# Recognizing a glycine-rich loop and its neighboring helices on HKN72_15590

The surface covered on the bacterial nucleoid-associated protein HKN72_15590 joins a glycine-rich loop, a hydrophobic patch and an acidic stretch of helix. The binder is a 74-residue miniprotein with three helices.

Target sequence: MTDLSQLMQLSQQLQSKMTELQESLESKTVSASSGGGMVTVTVDGKGHAKQVQIDPTCVDPRDVEMLEDLVLAAMSEAQNKAQAEYEKEMRKTTGGLPMNIPGLPKLF

Starting binder: PTLRELLDSSDRHVAAIRRDPNSPRAVRIALFELEHILRQFPDQLSGRQRRRLDRAVRELERIKRRLKREAAAR

A model of the two together, with the target as the first chain:
Amino acid sequence: MTDLSQLMQLSQQLQSKMTELQESLESKTVSASSGGGMVTVTVDGKGHAKQVQIDPTCVDPRDVEMLEDLVLAAMSEAQNKAQAEYEKEMRKTTGGLPMNIPGLPKLF
Amino acid sequence: PTLRELLDSSDRHVAAIRRDPNSPRAVRIALFELEHILRQFPDQLSGRQRRRLDRAVRELERIKRRLKREAAAR
């Protein structure tokens, strides 16, 4: 095999691995809560929001800022968990080299 | 959520604020959790637990006031 042919084969294997990674991340969800479970946010492995669950006992029309804080905190934590899962899966796919992959959210 | 889960969550959040007391949002959420426990489980708290929660509330209120003063000074 030539050096160019070896590079093309490696490139194709890498692309196949990256497609598998994207599919794996899309199929996974992570959740996080705030306010001791009053708000729960679920995102997928790419960081896309899938669900927000709010306990009515934390909803007070006179204090909308508290609800906004609870949602933001739960969302931020869910995205942090998704980032950790992405980094874990990336290490498995690349053999330990962290890389930015075209087509995945830059947020991670 | 159970009382045990809420106590564990509030303990973690209070500890995190003690290490880094510079997030107004974290302070507001932790106060919300502590006040929720005190309001929803008054008969299930020991006297020691209640006093510990009350102290945590007072501590976080002091931090909240300091952060508000610092924001106003900017």
């Amino acid at each position: 095999m030539t050096d160019l042919s070896q590079l093309m084969q490696l490139s194709q294997q890498l692309q196949s691995k990256m497609t598998e990674l994207q599919e794996s991340l899309e199929s996974k969800t992570v959740s996080a809560s705030s306010g001791g479970g009053m708000v729960t946010v679920t995102v997928d492995g790419k960081g896309h929001a899938k669900q927000v669950q709010i306990d009515p006992t934390c909803v007070d029309p006179r204090d909308v800022e508290m609800l906004e804080d609870l949602v933001l905190a739960a969302m931020s934590e869910a995205q942090n968990k998704a980032q950790a899962e992405y980094e874990k899966e990336m290490r498995k796919t690349t053999g330990g080299l962290p890389m930015n992959i075209p087509g995945l959210p830059k947020l991670f | 959520p159970t009382l045990r889960e809420l106590l564990d969550s509030s303990d973690r959040h209070v500890a995190a604020i003690r290490r880094d007391p510079n997030s107004p949002r974290a302070v507001r959420i932790a106060l919300f959790e502590l006040e929720h426990i005190l309001r929803q489980f008054p008969d299930q708290l020991s006297g020691r637990q209640r006093r510990r929660l009350d102290r945590a509330v007072r501590e976080l209120e002091r931090i909240k006031r300091r952060l508000k003063r610092e924001a106003a000074a900017r």

The binder's second helix makes most of the contact. Its F32 lies against target G35, M38, C58, M66 and L70, flanked by I29 against target D69 and L70 and by H36 against target M38. Binder R25 and R28 form salt bridges with target D69, while binder E33 hydrogen-bonds to the backbone of target G35 and G36. Binder P1 and L6 also meet this glycine loop.

All structures and binding changes here are computed, not measured. Each design adds swaps to the incumbent, the best binder so far, and swaps always name binder residues.

## E5D + H36Y + R39E

With E5D + H36Y + R39E, computed binding goes up, and this design becomes the incumbent. Binder Y36 keeps the histidine's contact with target M38, offering a larger aromatic face. Binder D5 now grazes target G36, while position 39 makes no lasting contact before or after. Target G36 also gains a backbone hydrogen bond with binder S9 as binder L6 loosens against it. No single swap can be credited.

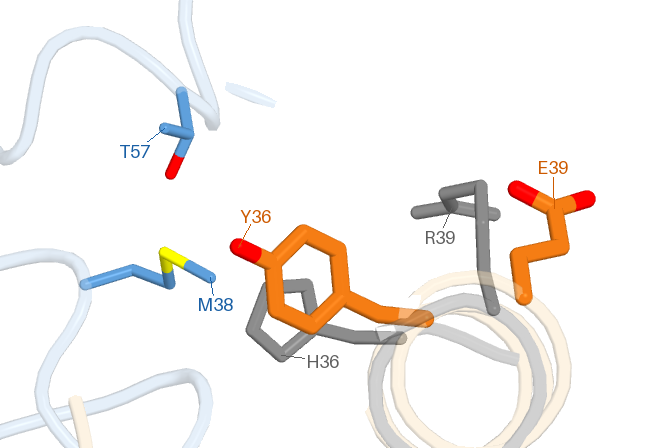
H36Y and R39E with target M38 and T57, showing old side chains in gray, new ones in orange and target residues in blue. Each close-up shows one of several predicted models, with close polar atoms joined by dashes; the text counts only contacts that most of the models share.

## R25E + E33R

R25E + E33R is predicted to diminish binding greatly and is dropped. In the incumbent, R25 pairs with target D69 and rests against target L72, while E33 bonds to the glycine loop's backbone. The variant cannot be placed reliably. Either charge reversal could be responsible: glutamate would face an acid, and arginine's side chain cannot accept hydrogen bonds from backbone amides.

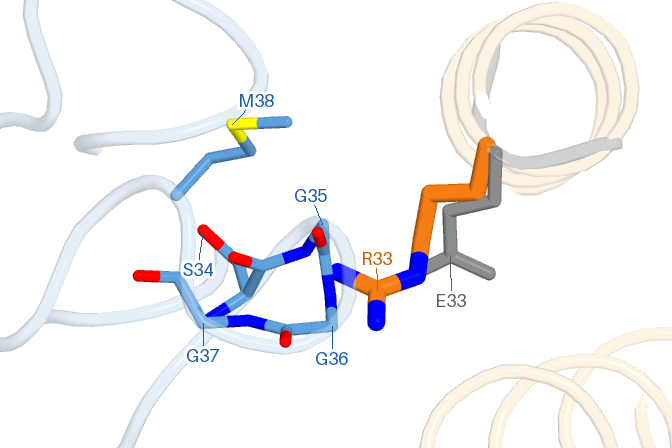
E33R laid onto the earlier design's pose, with target S34 through M38.

## D5E + L6M

The predicted effect of D5E + L6M is about neutral, so the incumbent stays. On the binder's first helix, the longer acid at position 5 still only brushes target G36. Binder M6 sits more firmly against that glycine than leucine does, but binder P1 loses target G37, and these small shifts may cancel.

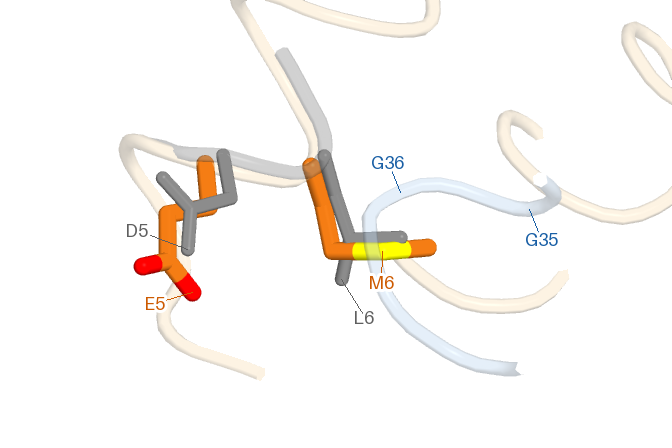
L6M and D5E with target G35 and G36.

## S9E + E33S

Computed binding goes down sharply with S9E + E33S, and neither swap is kept. Binder S9 and E33 both hydrogen-bond to the target loop's backbone, and exchanging their side chains leaves no dependable bound arrangement. Reach probably matters, since serine may fall short from position 33 and glutamate may crowd position 9.

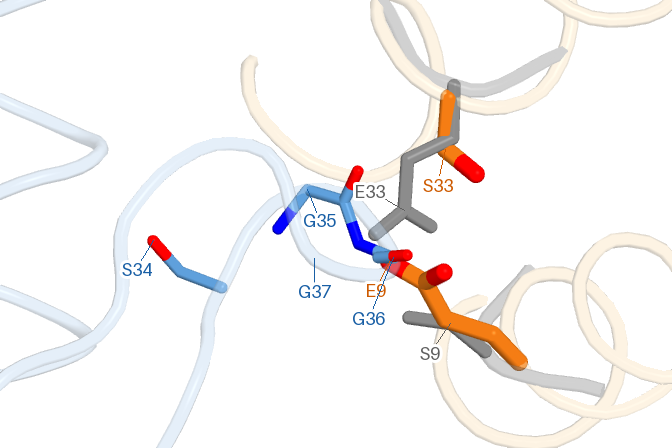
S9E and E33S superimposed on the earlier design's pose, with target S34 through G37.

## L6V + V57I

L6V + V57I is predicted to boost binding, and both swaps are carried forward. Binder V6 lightly touches target G35 and G36, as leucine does, and also skims target M38. Position 57, on the binder's third helix, has no stable target partner in either form.

Neighboring contacts shift as well. Binder D5 settles against target G36, and binder Y36 gains packing and a hydrogen bond with target T57, although binder E33 gives up its bond to target G36. The compact valine may let the binder seat differently, but an indirect contribution from I57 remains possible.

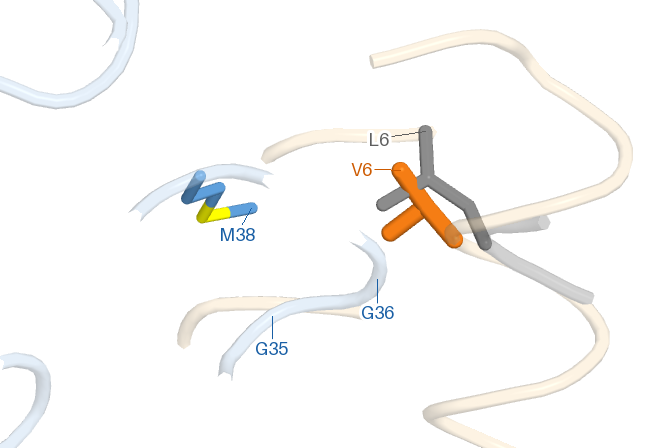
L6V with target G35, G36 and M38.

## S9D + R25N

For S9D + R25N the predicted effect is strongly negative, and the incumbent stands. Binder N25 still touches target D69 but lacks arginine's salt bridge and its contact with target L72. Binder D9 meets target S34 and bonds to the backbone of target G35 instead of G36. Binder P1 also loses contacts, and Y36 its hydrogen bond. The missing charge pair and the shifted hold on the loop are both plausible costs.

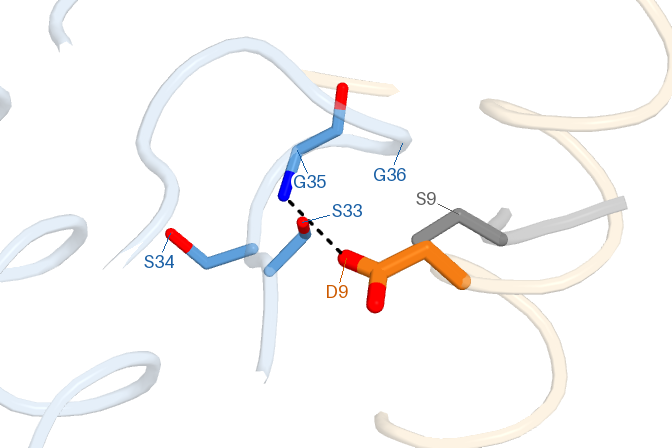
S9D with target S33 through G36.

## V6L + S23D

V6L + S23D sends computed binding far down and is set aside. Leucine presses on target G36 where valine only grazes it, and binder E33 regains its bond there. However, binder P1, D5 and Y36 lose their packing against target D55, G36 and C58, respectively. This fits a preference for valine, though the added charge at binder loop position 23 may also matter, even without direct contact.

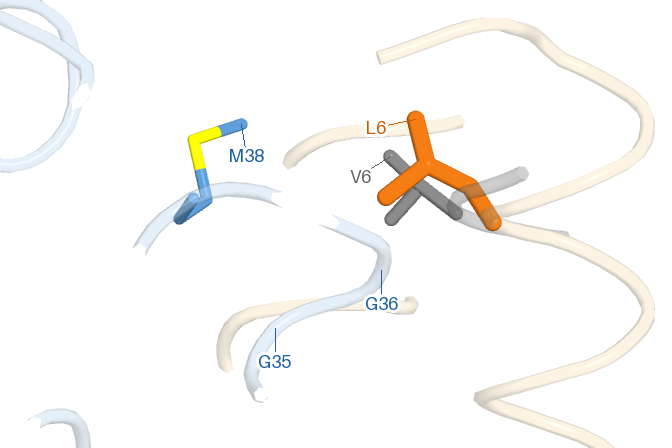
V6L with target G35, G36 and M38.

## P1M + D5H + I29H

P1M + D5H + I29H has a large negative predicted effect and is discarded. The incumbent's P1 fits against target G37, M38 and D55, its D5 against target G36, and its I29 against target D69 and L70. No trustworthy complex emerges for the variant. A polar histidine may suit target L70 poorly, but the swaps cannot be separated.

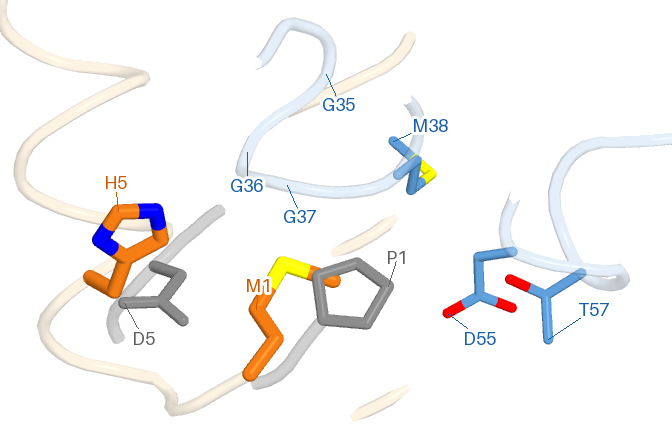
P1M and D5H with target G35 through M38, D55 and T57.

## R28W + F32L

Under R28W + F32L, computed binding goes down steeply, leaving the incumbent in place. The new contacts are uncertain, but tryptophan cannot reproduce binder R28's salt bridge with target D69. Leucine is also smaller than phenylalanine and may cover less of the patch formed by target M38, C58, M66 and L70.

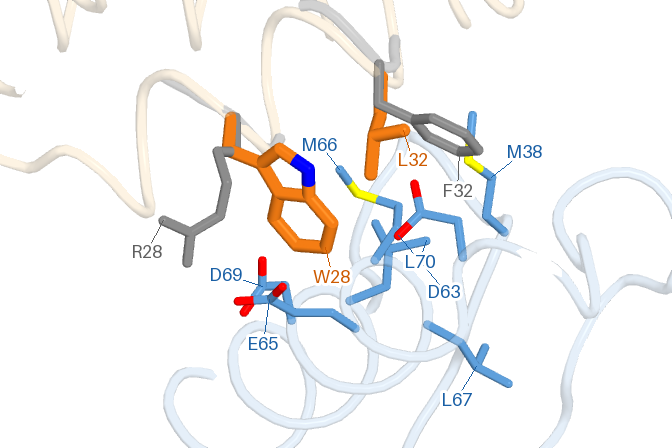
F32L and R28W laid onto the earlier design's pose, with target residues including M38, E65, M66, D69 and L70.

## P1Y + V6N

P1Y + V6N is predicted to diminish binding severely and is not retained. Binder P1 and V6 are compact, nonpolar residues beside the target's glycine loop and M38. A bulky ring and a polar amide may fit poorly there, although no reliable pose is available to show it.

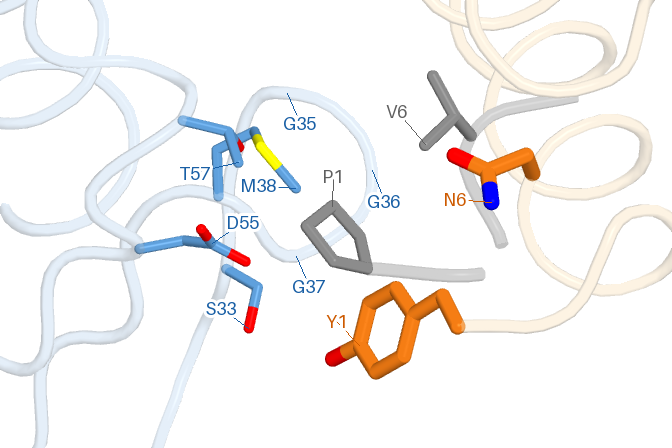
P1Y and V6N with target residues including G35 through M38 and D55.

## P1S + E33H + Q40H

The predicted effect of P1S + E33H + Q40H is heavily negative, so the incumbent holds. Before the swaps, binder P1 meets target G37, M38 and D55, binder E33 bonds to the backbone of target G35, and binder Q40 just reaches target T57. Afterward the binder's placement is unresolved. Losing the proline ring or the carboxylate seems likelier to matter than altering the faint contact.

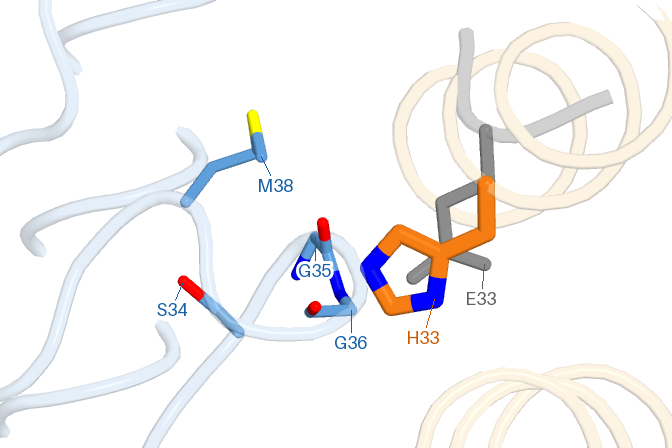
E33H with target S34, G35, G36 and M38.

## V6A + A71R

With V6A + A71R, computed binding goes down by a wide margin, and the pair is dropped. Binder V6 only skims target G35, G36 and M38, binder A71 has no persistent target contact, and the variant finds no convincing pose. Alanine may be too small at position 6, but the contacts do not explain so large a loss.

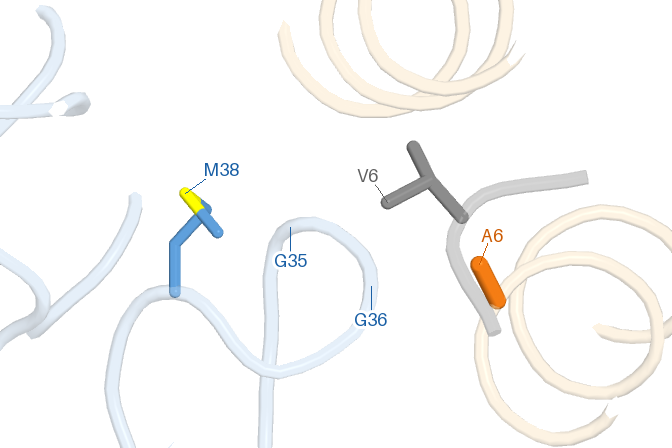
V6A with target G35, G36 and M38.

## V6M + Y36N + R52A

V6M + Y36N + R52A is predicted to diminish binding markedly and is rejected. Binder Y36 lies against target M38, T57 and C58 and hydrogen-bonds to the threonine, whereas the shorter N36 merely brushes the methionine. Binder M6 grazes only target G36, and binder position 52 remains without a steady partner. Contacts also rearrange around binder P1, D5 and E33. The lost ring is a likely contributor, though it is not tested alone.

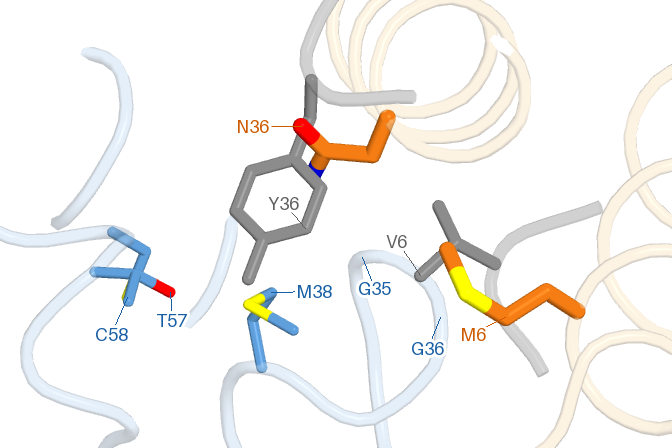
Y36N and V6M with target G35, G36, M38, T57 and C58.

## V6F + I29L + F32M

V6F + I29L + F32M gives a strongly negative predicted effect, and the incumbent remains. Binder I29 and F32 share target L70, while binder V6 sits by the glycine loop. Every replacement is hydrophobic, yet the variant has no well-defined bound position, which suggests that shape matters at one or more of these sites.

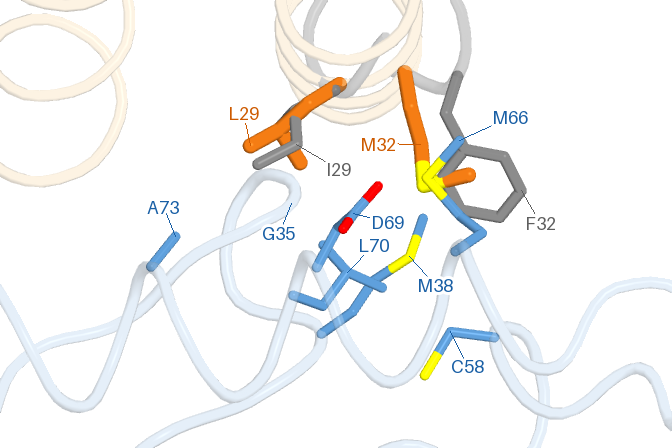
F32M and I29L with target residues including M38, C58, M66, D69 and L70.

## H13N + A26R

Computed binding goes up with H13N + A26R, making this design the incumbent. Neither position holds a steady target contact before or after, and binder Y36 loses target C58, so the contacts do not explain the gain. Binder R26 might add longer-range attraction to the acidic target helix, but this is conjecture.

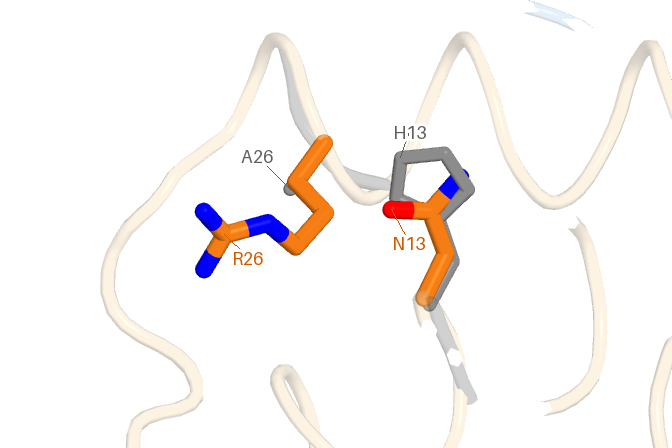
H13N and A26R, with no target residue close enough to be drawn.

## D5P + F32M + Y36R

D5P + F32M + Y36R is predicted to diminish binding greatly and is not adopted. It removes both binder rings that meet target M38, along with the aspartate resting on target G36. The new contacts cannot be assigned with confidence. Flexible methionine and charged arginine may cover the hydrophobic patch poorly, and proline may disturb the binder's first helix.

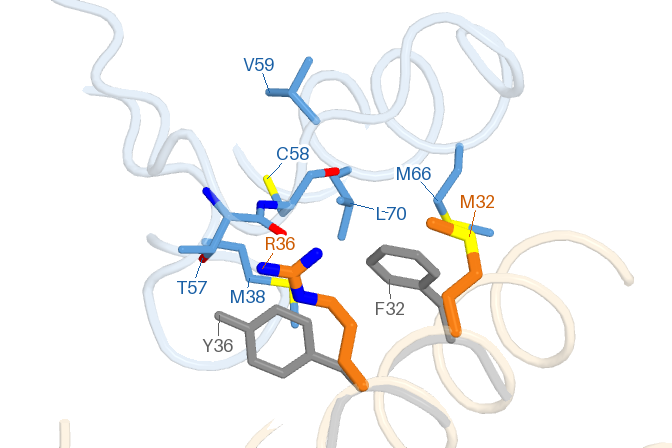
Y36R and F32M laid onto the earlier design's pose, with target M38, T57, C58, V59, M66 and L70.

## The resulting binder

The best design carries E5D + L6V + H13N + A26R + H36Y + R39E + V57I. Its computed binding is far above that of the start, and its interface is predicted with confidence.

Final sequence: PTLRDVLDSSDRNVAAIRRDPNSPRRVRIALFELEYILEQFPDQLSGRQRRRLDRAIRELERIKRRLKREAAAR

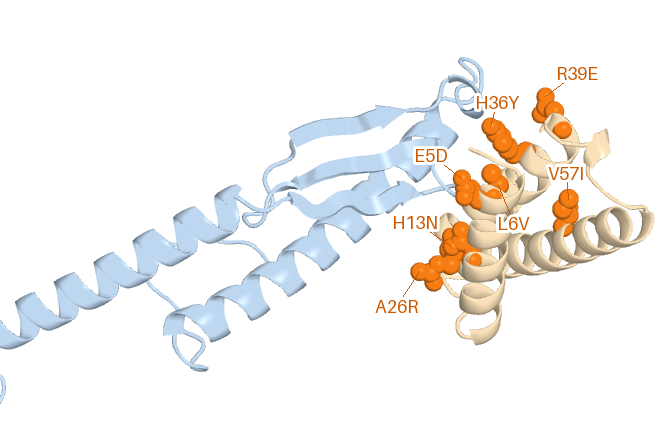
The whole final complex, with the target in pale blue, the binder in pale orange and side chains that differ from the start as orange spheres.

## What this target wants from a binder

Because every design combines swaps, preferences at single positions are inferences. Over the hydrophobic patch, the predictions favor binder F32 against target M38, C58, M66 and L70, with a branched I29 alongside. At binder position 36 they favor tyrosine, which can both cover target M38 and hydrogen-bond to target T57. Opposite target D69, they favor arginines at binder positions 25 and 28.

The glycine loop exposes its backbone, and the predictions favor partners of suitable reach: a short serine at binder position 9 and a longer glutamate at 33. Compact binder residues P1, D5 and V6 complete that fit.

The predictions argue against removing the salt-bridging arginines, trading the aromatic rings for smaller or more flexible side chains, changing the loop's hydrogen-bonding partners, or replacing the terminal proline. Hydrophobicity alone appears insufficient, and even swaps away from the interface should not be assumed neutral.